# A nanobody against PDEδ, side chain by side chain

The target is the delta subunit of retinal rod rhodopsin-sensitive cGMP 3',5'-cyclic phosphodiesterase, or PDEδ, a carrier of prenylated proteins. The site considered here spans strands, loops and short helices, mixing hydrophobic side chains with charged ones.

The target sequence: MNLRDAETGKILWQGTEDLSVPGVEHEARVPKKILKCKAVSRELNFSSAEQMEKFRLEQKVFFKGQCLEEWFFEFGFVIPNSMNTWQSLIEAAPESQMMPANVLTGNVVIETKFYDDNLLVSTSRVRLFYV

The binder is a 115-residue nanobody, which starts as: QVQLVESGGGLVQAGGSLRLSCAASGFTVYEKVMYWYRQAPGKEREWVAAIIRGSDLTEYADSVKGRFTISRDNAKNTVYLQMNSLKPEDTAVYYCYVHYYPGYWGQGTQVTVSA

Backbone model:
Amino acid sequence: MNLRDAETGKILWQGTEDLSVPGVEHEARVPKKILKCKAVSRELNFSSAEQMEKFRLEQKVFFKGQCLEEWFFEFGFVIPNSMNTWQSLIEAAPESQMMPANVLTGNVVIETKFYDDNLLVSTSRVRLFYV
Amino acid sequence: QVQLVESGGGLVQAGGSLRLSCAASGFTVYEKVMYWYRQAPGKEREWVAAIIRGSDLTEYADSVKGRFTISRDNAKNTVYLQMNSLKPEDTAVYYCYVHYYPGYWGQGTQVTVSA
Repeated sequence: MNLRDAETGKILWQGTEDLSVPGVEHEARVPKKILKCKAVSRELNFSSAEQMEKFRLEQKVFFKGQCLEEWFFEFGFVIPNSMNTWQSLIEAAPESQMMPANVLTGNVVIETKFYDDNLLVSTSRVRLFYV
Repeated sequence: QVQLVESGGGLVQAGGSLRLSCAASGFTVYEKVMYWYRQAPGKEREWVAAIIRGSDLTEYADSVKGRFTISRDNAKNTVYLQMNSLKPEDTAVYYCYVHYYPGYWGQGTQVTVSA
């Protein structure tokens, strides 16, 4: 998965591990400067052994166990064993509208629920560290 | 329909206290993360405090910890910033903010701390 500054196209973070694996809390170390971006472009590469009619995500951003934000993204139809690239735009509040990195680091968990329409396929959790 | 109205700013001597109010309409303050920001002349707007939705969890910038307190009165749908032991460097326009997409700002209230 790649994260880019949506205004410049510059890569801010690139992950090689499968953060979608359920049953464990994943960790990700992201640069502090991501908090200053007006918008972030997310590139997600995925495949599925099974056909999906309406692949979508529900994401919650937790701070110390409290949900701060909720996001909804829809991909649609997924061909079995196809290699897919999914680009999503994540608009953050202006830089001054977020708590600083030293308050957020280690206290933010991104919960992602993967759906085929109304069927929950899996749930993944990633704890963020701003470095 | 979302509206935030700050009040309570003014001129105060160093070491003094002020309480800012942010009256909200169009939403319930308990159900949202509510923030205070400030902007001094010639500086970027900076985060001051937050009160987390559905809880009494509060967070503060290091520069104001121990001096400022954010609170919420759900019956009045109002958020407060109690500012004690004020310093000249606290001089700024103070903004209330609610984190939606898009976010909503109040118009701000001026706080001036004289030496």

All structures and binding effects described here are computed, and none has been measured. Numbering runs sequentially along each chain, without an antibody scheme. Each mutant is built on and compared with the working design, the best one so far.

## The CDR2 loop

What does R53Y/E59M do to the starting nanobody? Predicted binding is weaker. Binder Arg53 normally hydrogen-bonds to the backbone of target Cys67, while binder Glu59 lies against target Phe63, Met99 and Val103 and forms a salt bridge with Lys64. Methionine cannot supply that charge, a plausible cost, but the mutant has no reliable placement to confirm it.

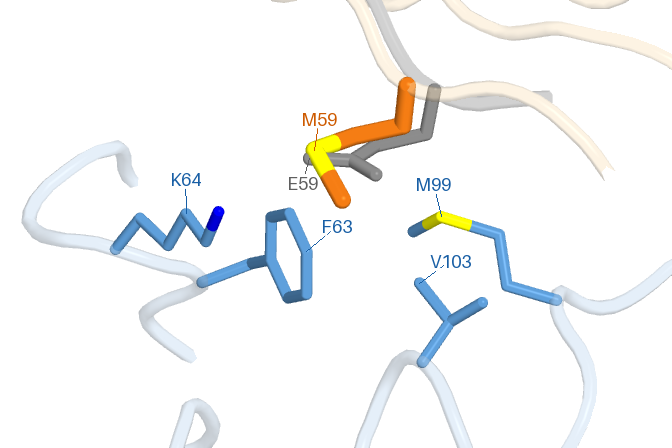
E59M beside target Phe63, Lys64, Met99 and Val103, with the old side chain gray, the new one orange and target residues blue. Only one of the repeated predictions is pictured each time, with dashes for its possible hydrogen bonds; only those that persist from model to model count as bonds in the text.

How about I52L/R53W? This mutant underperforms in silico. Binder Ile52 sits against target Phe63 and Gln66, next to the hydrogen bond made by binder Arg53. Leucine moves a branch point and tryptophan replaces a flexible chain with rigid rings, so either might spoil the fit, though their contacts are uncertain.

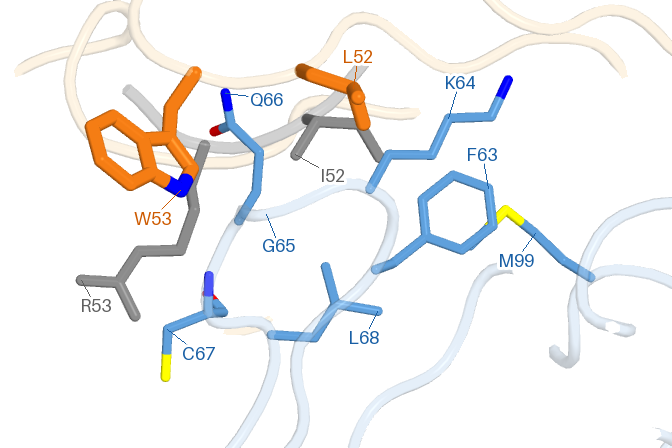
I52L/R53W with target residues Phe63 through Leu68 and Met99.

What happens with R53G/S55L? It comes out behind in the prediction, with no dependable binding geometry. Glycine removes the arginine side chain near target Cys67, and leucine adds bulk where binder Ser55 only grazes target Gln66. Three different replacements of Arg53 have now lost, which suggests arginine is useful, although each had a companion substitution.

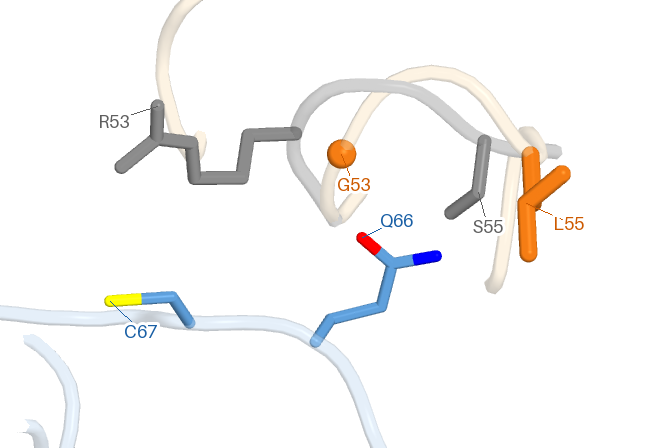
R53G/S55L near target Gln66 and Cys67.

## CDR1 and CDR3 join in

How does Y35I/S55G perform? The pair is predicted to be damaging, so the starting sequence remains the working design. Tyr35, in the binder's CDR1, only brushes target Met99, and binder Ser55 is similarly marginal at target Gln66. These light contacts do not explain the loss, and the mutant's own are unresolved.

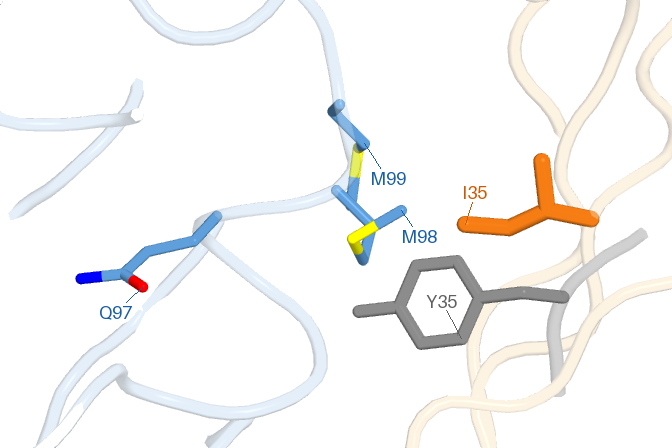
Y35I next to target Gln97, Met98 and Met99.

Where does Y35G/H99R land? It outperforms the start in silico and becomes the working design. In CDR3, Arg99 keeps histidine's contact with target Ala93 and adds a salt bridge to target Glu69, as suits a longer, reliably positive side chain. Binder Tyr101 also gains a hydrogen bond to the backbone of that alanine. Binder Gly35 makes no lasting target contact, though removing a ring may free space. The new polar links are a likely benefit, but neither substitution is tested alone.

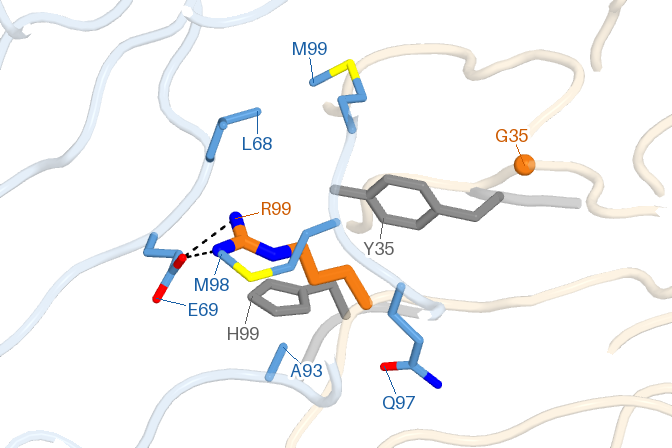
Y35G/H99R among target Leu68, Glu69, Ala93, Gln97, Met98 and Met99.

What if the tyrosine returns, in G35Y/G103E? The mutant falls behind in the prediction and cannot be placed with confidence. Binder Gly35 has no steady partner, and binder Gly103 just skims target Pro94 and Gln97. With so little contact to lose, the added bulk or negative charge is a possible cause.

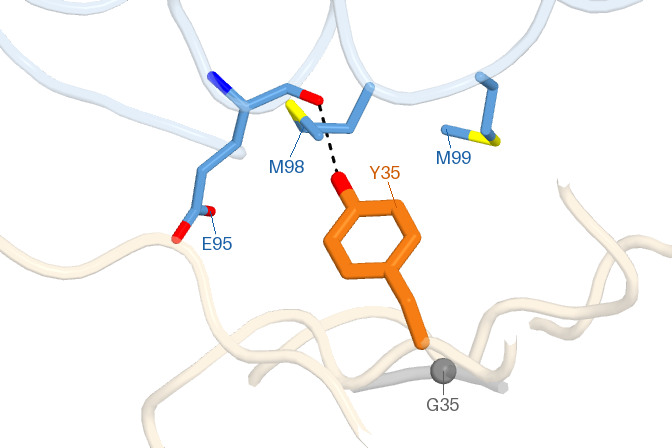
G35Y with target Glu95, Met98 and Met99.

How does E59Y/Y101M fare? Predicted binding is far weaker. Binder Tyr101 rests on target Glu91, Ala92 and Ala93, hydrogen-bonding to the backbones of Glu91 and Ala93, and methionine has neither its ring nor its hydroxyl. Tyrosine at binder position 59 lacks the charge that pairs with target Lys64. Both losses could matter, but no trustworthy arrangement emerges.

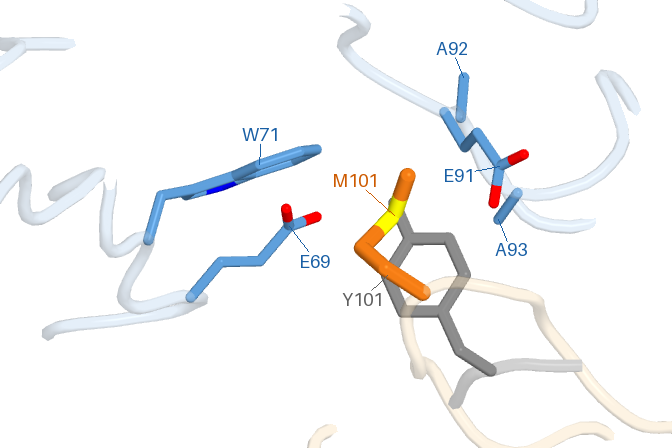
Y101M with target Glu69, Trp71, Glu91, Ala92 and Ala93.

What comes of V98G/G103K, both in CDR3? The pair is predicted to be tolerated, about level with the working design, and is not carried forward. Binder position 98 loses its backbone hydrogen bond to target Gln97, and binder Lys103 finds no regular partner. Binder Trp47, Ala50 and Ile52 lose some packing, while binder Leu57 gains contact with target Gln66, and binder Asp62 and Tyr100 gain hydrogen bonds to target Asn102 and Glu69, respectively. The gains and losses may simply cancel.

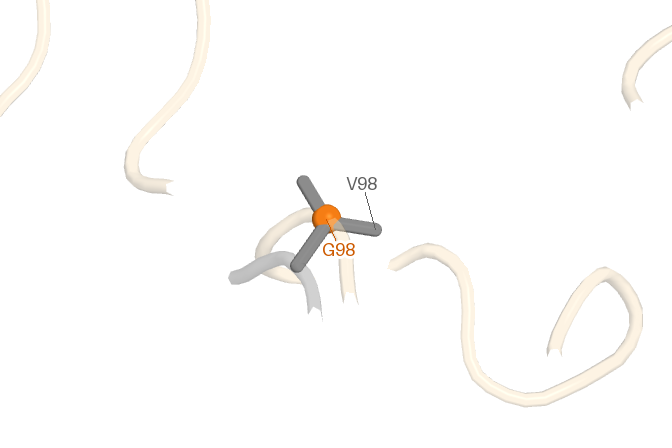
V98G, with no target residue close enough to draw.

And G54N/Y97K? This mutant comes out ahead in the prediction, and both substitutions join the working design. Binder Asn54 grazes target Gln66 just as glycine did. At binder position 97, tyrosine's contact with target Gln97 gives way to lysine lying against target Met98, whose nonpolar side chain may suit lysine's long hydrocarbon stem. Binder Tyr101 loses its hydrogen bond to target Ala93, however, so the contacts only partly explain the gain.

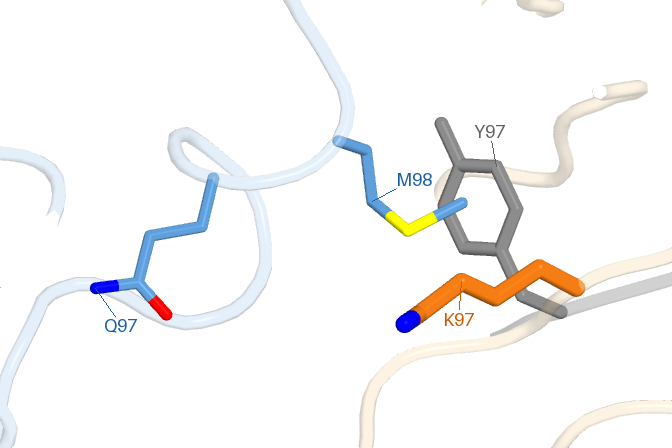
Y97K beside target Gln97 and Met98.

## Around the target's Glu95 and Phe63

What is the effect of K32R/R99L? It underperforms in silico. In the current working design, binder Lys32 forms a salt bridge with target Glu95, while binder Arg99 lies along target Pro94, Gln97 and Met98 and hydrogen-bonds to Gln97. Arg32 keeps the charge but loses the bridge, and Leu99 retains only part of the packing.

The nanobody also shifts: its Val33 lets go of target Glu95 and Met98, while its Tyr37 reaches target Ser96 and its Ile52 reaches target Leu68. These new contacts apparently do not repay the old ones.

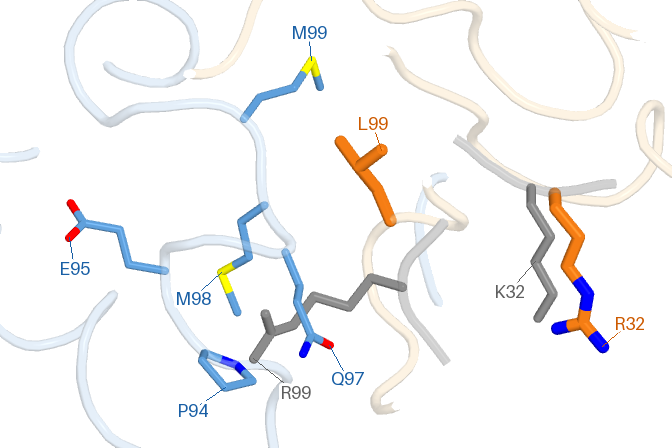
K32R/R99L with target Pro94, Glu95, Gln97, Met98 and Met99.

How does E59Y/R99H compare? It is predicted to be severely damaging, and its position on the target is uncertain. The binder gives up the acid that pairs with target Lys64, and histidine may be too short to reproduce arginine's contacts around target Gln97. Both mutants containing E59Y have lost heavily, although neither isolates it.

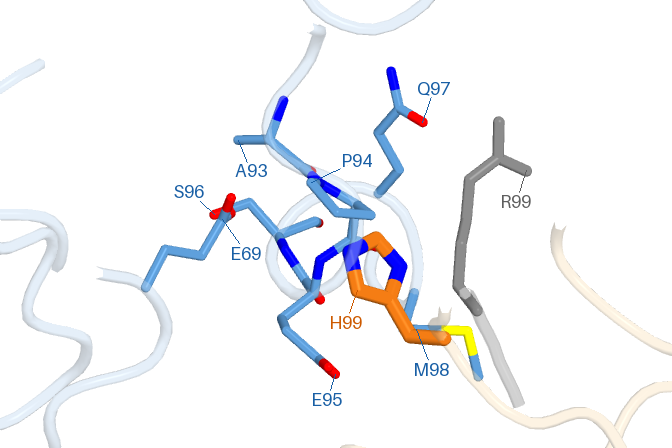
R99H laid onto the earlier design's pose, with target Glu69 and Ala93 through Met98.

What about M34I/I52T? This pair lands far behind in the prediction. Binder Ile52 nestles against target Phe63, Gln66 and Met99, whereas the smaller, more polar threonine only brushes target Phe63, Gln66 and Leu68. Binder Ile34 also loses methionine's faint contact with target Met98. Poorer filling of the hydrophobic patch is a reasonable explanation, though position 34 usually points into a nanobody's core and could affect loop shape.

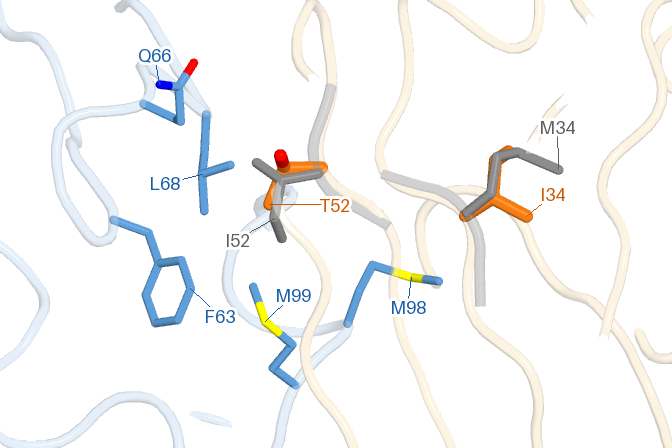
M34I/I52T with target Phe63, Gln66, Leu68, Met98 and Met99.

What does the combination R53Y/R99H give? Predicted binding is much weaker. By now binder Arg53 leans on target Leu68 and hydrogen-bonds to its backbone, while binder Arg99 bonds to target Gln97. Two flexible hydrogen-bond donors become rings that probably cannot reach the same partners, although the modelled complex is too uncertain to show this.

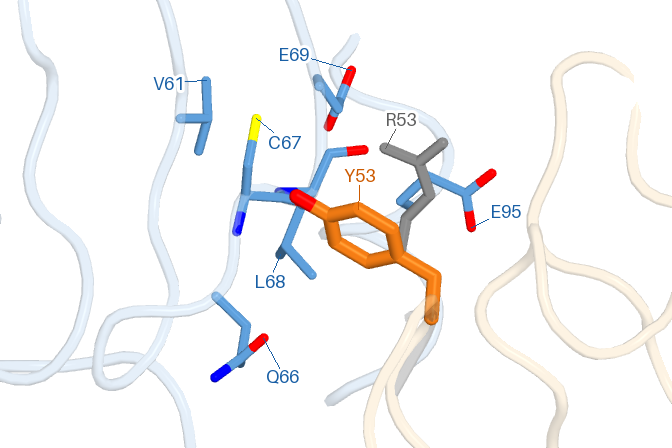
R53Y laid onto the earlier design's pose, with target Val61, Gln66 through Glu69, and Glu95.

Where does K32H/L57R stand? It underperforms by a wide margin in silico, without settling into a credible pose. Histidine, mostly neutral, is probably a poor stand-in for the lysine paired with target Glu95. Binder Leu57 rests against target Phe63 and Lys64, so arginine there could bring two positive charges together.

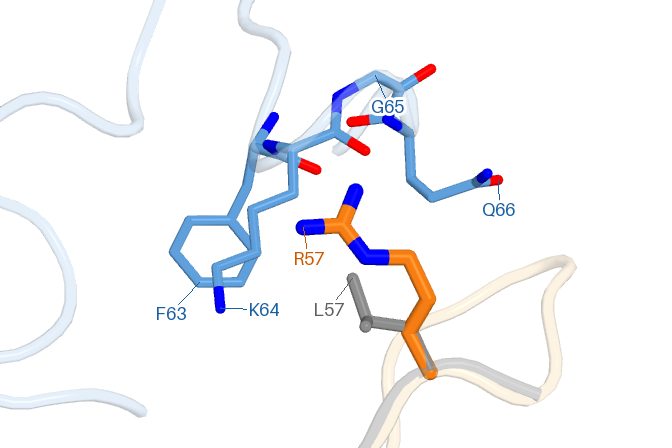
L57R near target Phe63, Lys64, Gly65 and Gln66.

How does N54K/R99Y turn out? It comes out behind in the prediction. Binder Lys54 only skims target Gln66, as asparagine does. Binder Tyr99 still rests on target Gln97 but lacks arginine's hydrogen bond there and its packing with target Pro94 and Met98. The effect reaches CDR1, where Lys32 and Val33 both lose their hold on target Glu95. A stiff ring may fit this stretch less well than arginine and disturb the neighboring loop, though a role for Lys54 cannot be excluded.

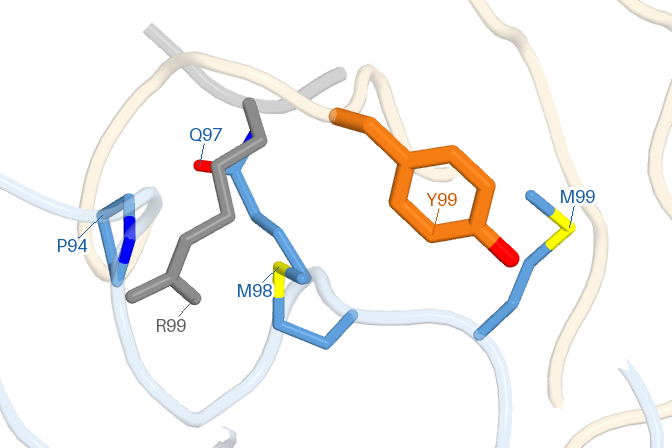
R99Y with target Pro94, Gln97, Met98 and Met99.

What follows from K32P/L57N? This mutant is predicted to be highly damaging. Proline removes the charge facing target Glu95 and constrains CDR1, while asparagine offers a polar amide to target Phe63. The new contacts cannot be established, but this mutant and K32H/L57R both give up a positive lysine and a greasy leucine, which may be their common problem.

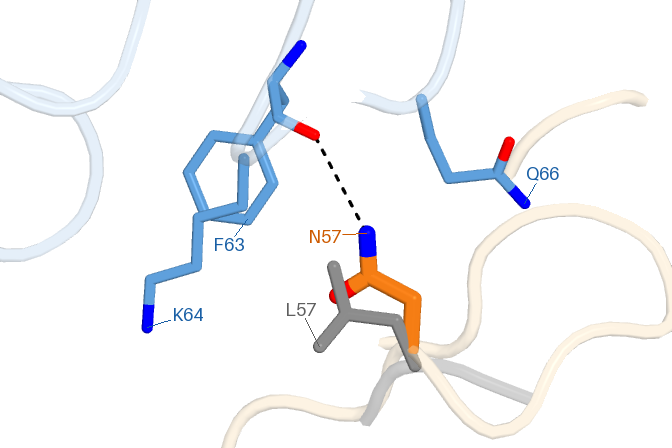
L57N near target Phe63, Lys64 and Gln66.

## The CDR3 loop

What does Y101F/G103S do? Predicted binding is stronger, and the working design takes on both substitutions. At this stage binder Tyr101 only grazes target Glu91, so its hydroxyl appears to have little left to do. Phenylalanine keeps the ring and settles against target Lys38, while binder Ser103, like the glycine it replaces, has no lasting partner.

Elsewhere, binder Tyr100 gains hydrogen bonds to the backbones of target Leu35 and Lys36, and the backbone of binder Arg53 gains one to target Gln66, although binder Arg99 loses its packing against target Met98. A small rearrangement of CDR3 may explain the gain, but it cannot be assigned to either substitution alone.

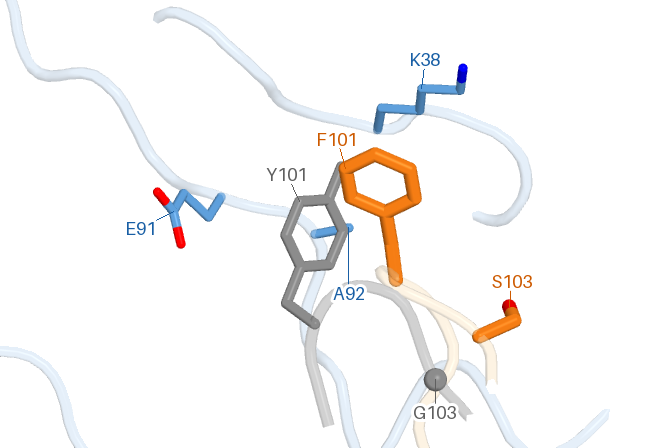
Y101F/G103S with target Lys38, Glu91 and Ala92.

## The interface as a whole

The best design overall carries Y35G/G54N/Y97K/H99R/Y101F/G103S. It far outperforms the starting nanobody in silico, and its interface is predicted with moderate confidence.

Its sequence: QVQLVESGGGLVQAGGSLRLSCAASGFTVYEKVMGWYRQAPGKEREWVAAIIRNSDLTEYADSVKGRFTISRDNAKNTVYLQMNSLKPEDTAVYYCKVRYFPSYWGQGTQVTVSA

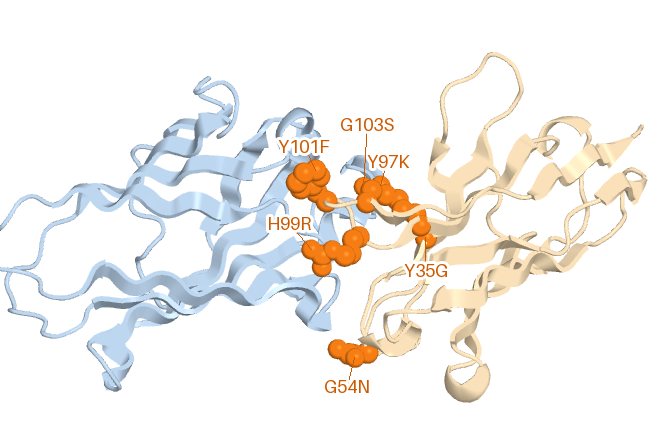
The whole final complex, with the target pale blue, the binder pale orange and the side chains that differ from the start as orange spheres.

What does this target want from a binder? Substitutions always come in pairs here, so the preference at any one position is an inference. Around target Phe63, the predictions favor branched hydrophobic side chains, namely binder Ile52 and Leu57, together with an acid at binder position 59 to meet target Lys64. They also favor arginine at binder position 53, which can lie along target Leu68 and bond to its backbone.

Along the target stretch from Pro94 to Val103, the favored binder residues are the long, flexible Lys97 and Arg99, a small glycine at position 35, and Lys32 and Val33 near target Glu95. The framework aromatics Tyr37 and Trp47, never varied, hydrogen-bond to the backbone of target Met98. Two more binder rings, Tyr100 and Phe101, extend the interface to target Leu35, Lys36 and Lys38.

The predictions disfavor mutants that put polar side chains at binder positions 52 or 57, remove the charge at 59, or trade either interface arginine for a ring or a shorter side chain. Even the conservative I52L and K32R appear only in mutants with weaker predicted binding, which suggests that this site asks for the shape of a side chain as well as its chemistry.